Mutations in a minibinder against Fervidobacterium ribonuclease HI

Target: MLKVYTDGSYKNGFVSYGFLLSSPVLGGEQIVAKVSKATTELQNVEAELKAALYALNYVKQEKLDEKFPVIVLCSDIDIIKKALSGKVNSQNPEVVKYVEELKNIAKSLKCRLCLEKVRGHENHVHNKLDIHLRRKINRYIAERTQAYA

Starting binder: MPRRTPAQRRRRARFDALSDRVTPLAMRTGSPALKAEAMAIYVAVFGPEDGGPANEVTDATLRRLERLLRALQ

The two are predicted to dock like this:
């Protein structure tokens, strides 16, 4: 199996989101992350949903679902698990849109996709990703911050 | 999902370590039976459905994974 850890952060109208995957089959650990302007009012929820979408799109693009018979998506937020198990009960159209995208990409995978809730403080791998994303968004904001006018 | 006890966390950590050794070998084996056993063990821990919650790792599951590792070597 392959474990894929996802995480997202929100700060000052920006989201950072990404994933960490590690396997001896892949030659070790890889973090993939980006920062962008937030496009919804969902804040951290937007970042977490984008992280899961980013991870699953990467899995499909890199054909990891053809290489690994089981992939475990690990996150510390319940909405990813609820989205993929069909248990999201939201009327917010932005949430509904992300949930449908997540369900569609998950259905297209050629492997068994499993979900695990991790607690960041109890999992050093997830904590490593969290620190990386916080540093990335802080650096991005600092570079864009101007002296006040 | 309830918070894991120290014993549950230790069993899960051992499961993860064993699975890192098993997965590459199961992918390379020519034995359909050993591939199926790896899948069955992983499904037993991570659930029968996509998006299902993870089950607790038991000592029986760890012994099953250890036996599979020996068979793959």
């Amino acid at each position: 199996m392959l474990k894929v850890y996802t995480d997202g952060s929100y700060k000052n109208g920006f989201v950072s989101y990404g994933f960490l995957l590690s396997s001896p089959v892949l030659g070790g650990e890889q973090i993939v992350a980006k920062v962008s302007k937030a496009t919804t009012e969902l804040q951290n929820v937007e970042a977490e949903l984008k992280a899961a979408l980013y991870a699953l799109n990467y899995v499909k693009q890199e054909k990891l679902d053809e290489k690994f018979p089981v992939i475990v998506l690990c996150s510390d937020i319940d909405i990813i698990k609820k989205a993929l198990s069909g248990k999201v009960n939201s009327q917010n159209p932005e949430v509904v849109k992300y949930v449908e995208e997540l369900k569609n990409i998950a259905k297209s995978l050629k492997c068994r996709l499993c979900l695990e809730k991790v607690r960041g403080h109890e999992n050093h791998v997830h904590n490593k990703l969290d620190i990386h994303l916080r540093r990335k968004i802080n650096r991005y904001i600092a570079e864009r911050t101007q002296a006040y006018a | 999902m309830p918070r894991r006890t120290p014993a549950q966390r230790r069993r899960r950590a051992r499961f993860d370590a064993l699975s890192d050794r098993v997965t590459p070998l199961a992918m390379r084996t020519g034995s359909p039976a050993l591939k199926a056993e790896a899948m069955a063990i992983y499904v037993a821990v991570f659930g029968p459905e996509d998006g299902g919650p993870a089950n607790e790792v038991t000592d029986a599951t760890l012994r099953r994974l250890e036996r599979l590792l020996r068979a793959l070597q």

The site lay along exposed target strands carrying K3, V70, V72 and R112 to E116, flanked by the N-terminal M1 and the helical P24, V25 and K67. The binder met it with two helices, the loop after them and its N-terminal tail. Every structure and binding outcome here was computed, not measured. Mutated residues are the binder's, and the residues they touch are the target's.

Mutant 1. D16→R/A54→V changed a first-helix aspartate paired with target K3 and a loop alanine that grazed L115 and E116. With these mutations, binding would probably be compromised. No reliable pose emerged. Arginine beside K3 plausibly turned attraction into repulsion, though the valine was not tested separately.

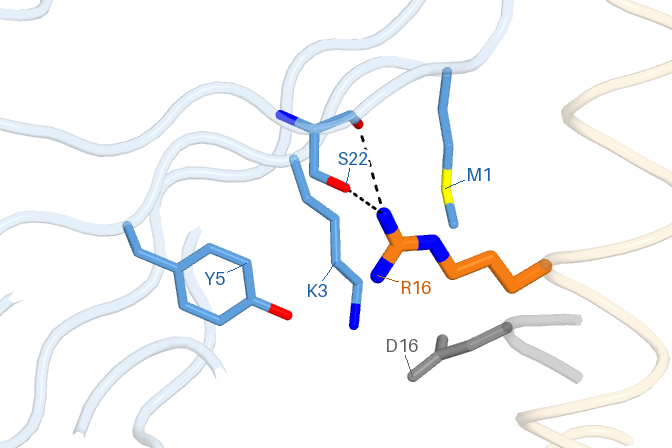
D16→R, with the old side chain gray, the new one orange, and target M1, K3, Y5 and S22 blue. These views use one predicted model apiece and draw its polar contacts as dashes; a bond that most other predictions lack is treated as absent in the text.

Mutant 2. M1→Y/D50→Y altered the tail residue whose backbone bonded to target R119, and a loop aspartate that paired with R112 and contacted L113. The mutant was likely neutral for binding. Y1 kept the backbone bond, while Y50 lay against L84, A106 and L113. The new nonpolar contact may only have offset the lost salt bridge, and the starting design remained the current lead.

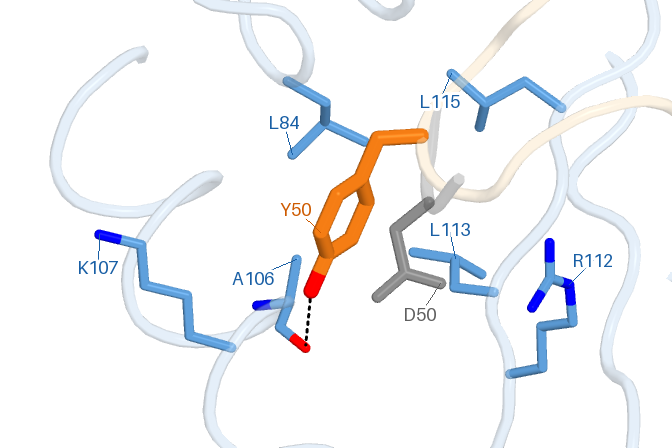
D50→Y near target L84, A106, R112 and L113.

Mutant 3. M39→E/F46→Y changed two second-helix residues: M39 rested on target P69, V70 and R112, and F46 on M1, V72 and C114. The pair seemed to enhance predicted affinity greatly and became the current lead. E39 retained only V70. Y46 kept the ring's contacts, added K3 and E116, and hydrogen-bonded to K3. Tyrosine plausibly suited a nonpolar patch with a charged rim, although either mutation could have contributed.

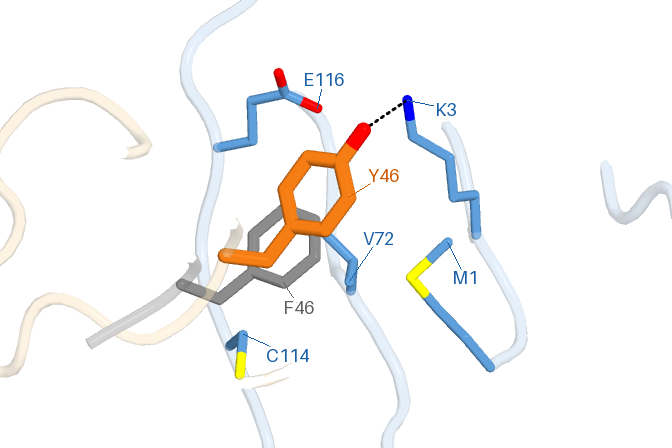
F46→Y among target M1, K3, V72, C114 and E116.

Mutant 4. E39→N/D50→N replaced the glutamate on target V70 and an aspartate that now only brushed S85 and K87. Binding would probably be severely compromised. The complex could not be modelled with confidence. Removing two acids may have weakened attraction to this lysine- and arginine-rich face.

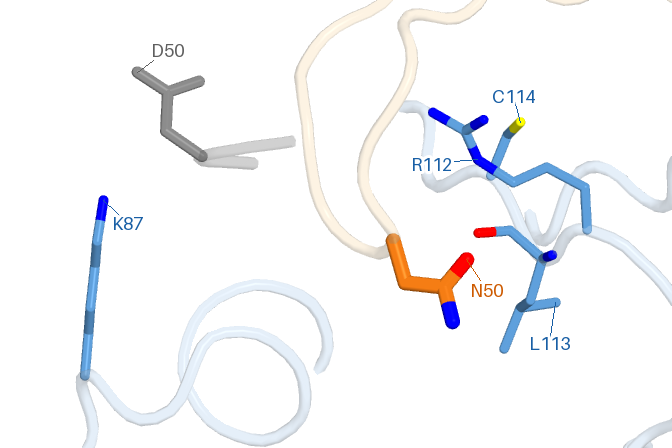
D50→N laid onto the earlier pose, near target K87, R112 and L113.

Mutant 5. Y42→Q/Y46→R removed two second-helix rings, one on target M1 and V70, the other spanning M1, K3, V72, C114 and E116. This was likely very detrimental to binding, and no dependable pose was found. Flexible polar side chains presumably covered the nonpolar patch poorly, and arginine would have brought positive charge near K3.

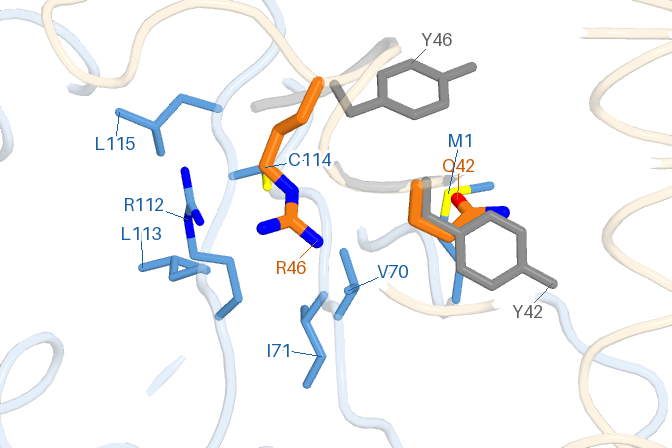
Y42→Q/Y46→R laid onto the earlier pose, near target M1, V70 and C114.

Mutant 6. F15→N/M27→A changed a first-helix ring that scarcely reached target M1 and a methionine lying on V25 and K67. Predicted affinity fell sharply, leaving the binder's placement uncertain. Alanine was probably too short to cover V25, while losing F15 may have loosened the binder's own fold.

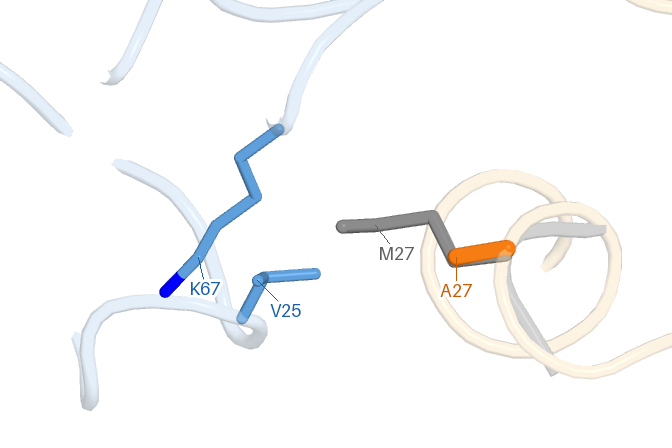
M27→A laid onto the earlier pose, beside target V25 and K67.

Mutant 7. D20→R/T23→S involved two first-helix residues: D20 leaned on target P24, and T23 touched F68 and hydrogen-bonded to the backbone of M1. Binding would probably be much weaker, as no trustworthy pose formed. Serine kept a hydroxyl but lacked threonine's methyl group, and arginine reversed a charge; either could have been responsible.

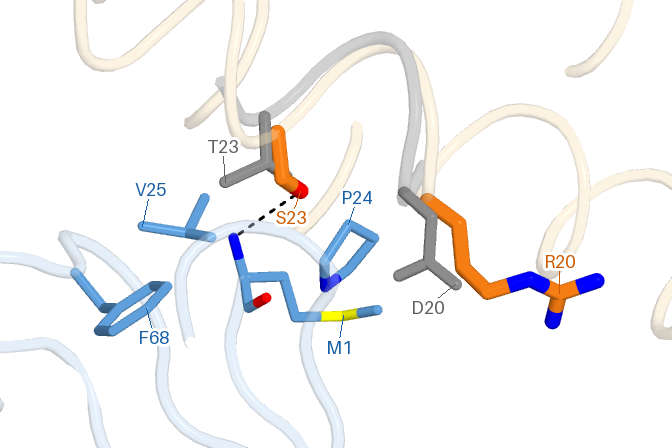
D20→R/T23→S near target M1, P24, V25 and F68.

Mutant 8. D20→L/V43→E replaced the same aspartate on target P24 and a second-helix valine against R112. The combination was likely highly detrimental to binding and gave no settled pose. Glutamate might seem a natural partner for arginine, but this position may have needed a compact nonpolar group. The leucine's share was unresolved.

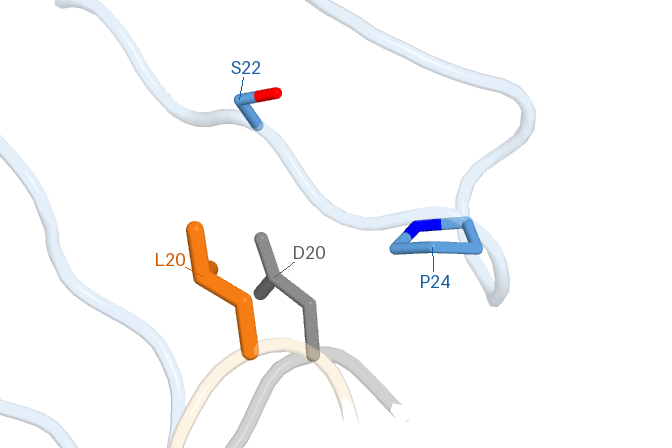
D20→L beside target S22 and P24.

Mutant 9. Y46→F removed only the hydroxyl from the ring that hydrogen-bonded to target K3. It seemed to diminish predicted affinity. Phenylalanine touched the same five residues but could not make that bond, which suggested that the hydroxyl accounted for part of the gain in mutant 3.

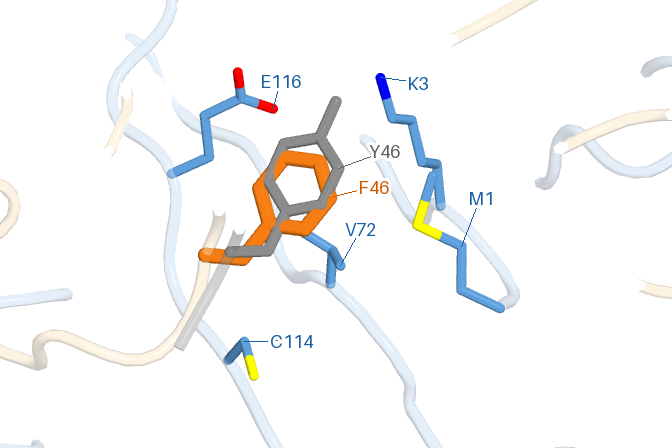
Y46→F among target M1, K3, V72, C114 and E116.

Mutant 10. Y42→E/Y46→F removed that hydroxyl again and replaced the ring on target M1 and V70 with an acid. Binding would probably be badly compromised, with no credible pose. Since Y46→F alone had cost less, the extra damage pointed to position 42, where a charge presumably sat poorly against methionine and valine.

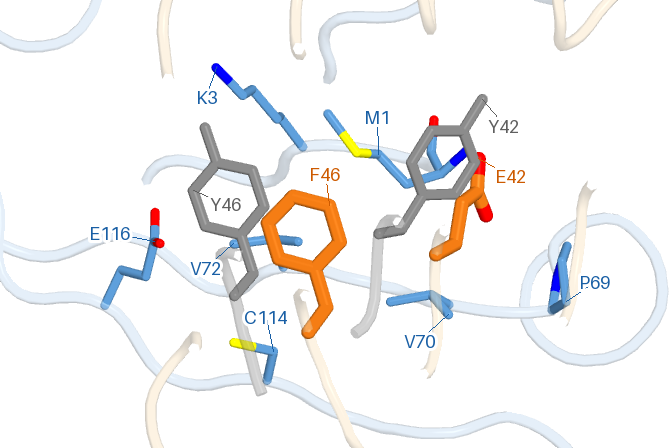
Y42→E/Y46→F near target M1, K3, V70 and V72.

Mutant 11. E49→Y changed a loop glutamate that made only glancing contact with target R112. It was likely beneficial for binding and became the current lead. Y49 settled against L84, A106, L113 and L115, and its backbone hydrogen-bonded to that of L113. The ring apparently exploited a second nonpolar patch. Y50 had reached much the same patch in mutant 2, but had given up a salt bridge, whereas E49 had little to lose.

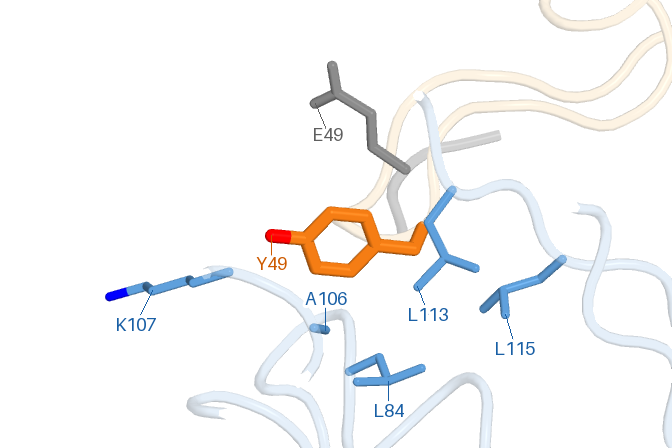
E49→Y near target L84, A106, L113 and L115, with the old binder laid onto the new pose.

Mutant 12. R12→M/D50→L replaced a first-helix arginine paired with target E116 and the loop aspartate skimming L84 and S85. Modelled affinity dropped steeply, and the pose became unreliable. Losing the salt bridge was a plausible cause, though leucine may also have disturbed the loop carrying Y49.

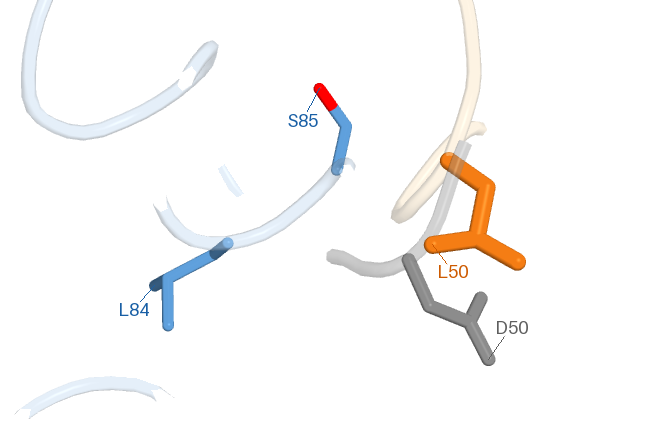
D50→L beside target L84 and S85.

Mutant 13. Y42→F/A44→G trimmed the ring on target M1 and V70 and a second-helix alanine with no steady target contact. Binding would probably be improved, and this became the current lead. F42 kept both partners, G44 made no lasting contact, and binder T23 gained target P24. Phenylalanine may have suited the nonpolar surroundings better, but the contacts did not clearly explain the gain or assign it to either mutation.

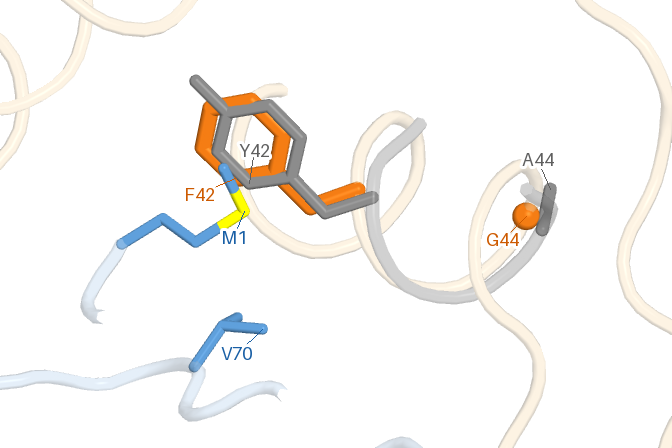
Y42→F/A44→G, with target M1 and V70.

Mutant 14. E39→T/Y46→F changed the glutamate, which by now lay on target V70 and formed a salt bridge with R112, and the tyrosine bonded to K3. The pair was likely neutral for binding and was not kept. T39 held V70 and F46 kept the ring's packing, but both polar links disappeared. Given mutant 9, either threonine compensated or the hydroxyl mattered less in this background.

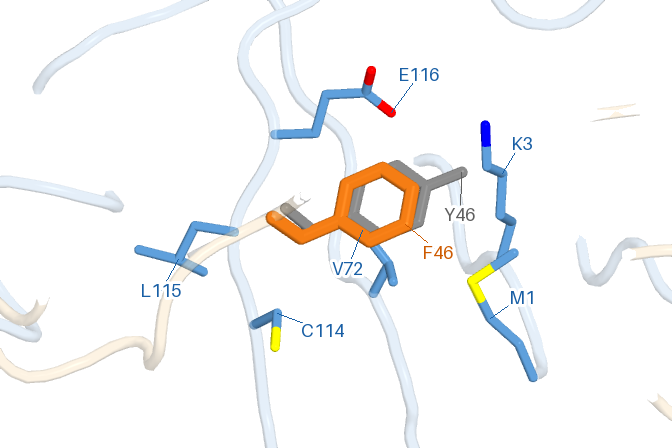
Y46→F among target M1, K3, V72, C114 and E116.

Mutant 15. M1→E/V43→D put acids in place of the tail methionine, which touched target K117 and bonded to R119 through its backbone, and the valine on R112 and C114. Predicted affinity was greatly diminished, with no convincing pose. Both mutants with an acid at 43 had now fared badly, suggesting a need for nonpolar contact there, although each carried a second mutation.

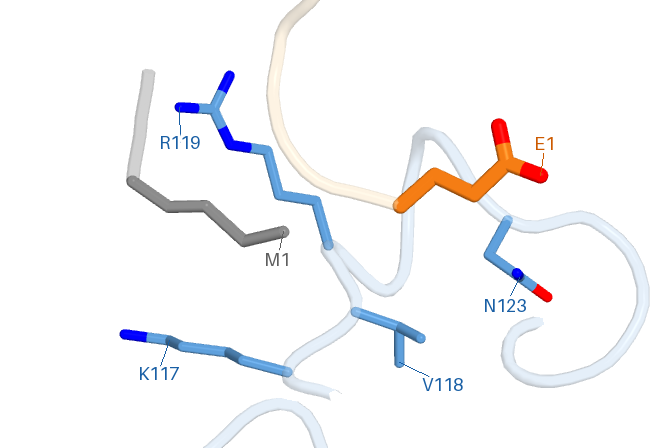
M1→E laid onto the earlier pose, near target K117 and R119.

Mutant 16. E39→A shortened the side chain that lay on target V70 and paired with R112. Binding would probably be weakened. Alanine hardly reached P69, V70 or R112, and binder D16 and Y46 both lost their polar links to K3. Since threonine had been tolerated in mutant 14, contact with V70 may have mattered more than the charge.

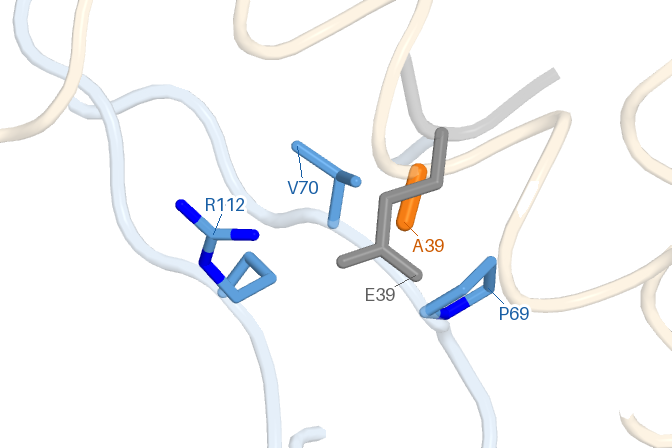
E39→A near target P69, V70 and R112.

Mutant 17. D20→K/Y46→N replaced the aspartate on target P24 and the tyrosine spanning M1, K3, V72, C114 and E116. This was likely very harmful to binding, and no firm pose resulted. Asparagine could offer hydrogen bonds but probably could not replace the ring's broad surface. The lysine's effect could not be separated.

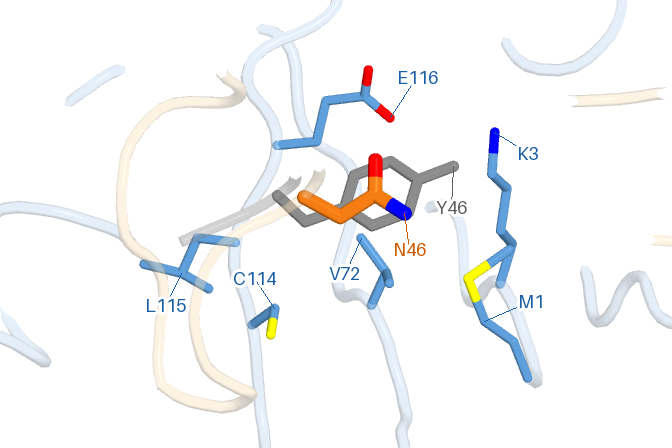
Y46→N laid onto the earlier pose, near target K3, V72 and C114.

Mutant 18. P2→D/R12→H changed a tail proline that grazed target R119 and the arginine that paired with E116 while sitting close to K3. Predicted affinity declined. D2 gained a salt bridge and a backbone hydrogen bond with R119, but H12 had no steady partner. A new link on the presumably mobile tail apparently did not repay the one lost from the helix.

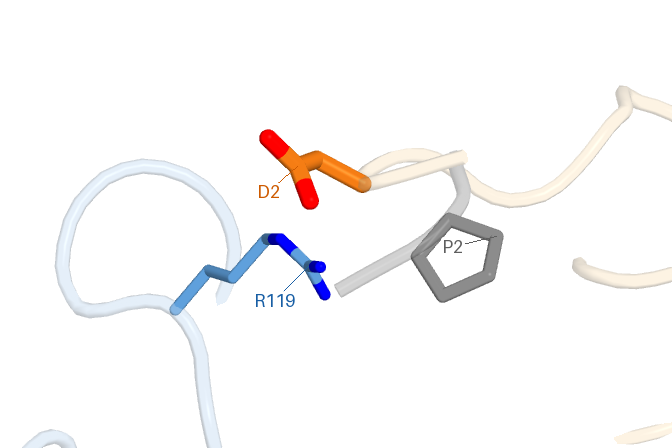
P2→D beside target R119.

The best design was mutant 13, carrying M39→E/Y42→F/A44→G/F46→Y/E49→Y. Its interface was confidently modelled, and it was predicted to bind far better than the starting design.

Final binder: MPRRTPAQRRRRARFDALSDRVTPLAMRTGSPALKAEAEAIFVGVYGPYDGGPANEVTDATLRRLERLLRALQ

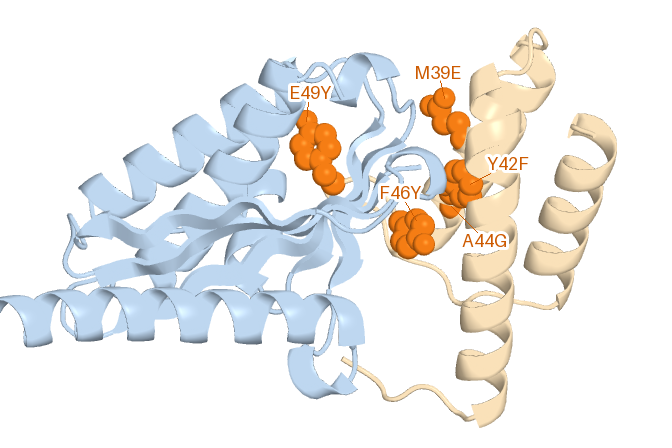
The final complex, with the target pale blue, the binder pale orange and side chains that differ from the start as orange spheres.

The predictions favored aromatic rings on two nonpolar patches of this target. Binder positions 42 and 46 covered the one formed by target M1, V70, V72 and C114. Phenylalanine served at 42, and tyrosine at 46 added a hydrogen bond to K3 whose value seemed to depend on the background. Tyrosine at 49 covered the other patch, formed by L84, A106, L113 and L115. Position 39 appeared to need enough side chain to reach V70, as glutamate and threonine did.

Around these, the favored design kept binder R12 paired with target E116, D16 with K3, T23 bonded to the backbone of M1, M27 on V25 and V43 on R112 and C114. The predictions argued against swapping the rings at 42 and 46 for polar side chains, placing acids at 43, shrinking 39 to alanine, or giving up R12, D16 or D20. Most of those cautions came from paired mutations, so the blame on any one position remained an inference.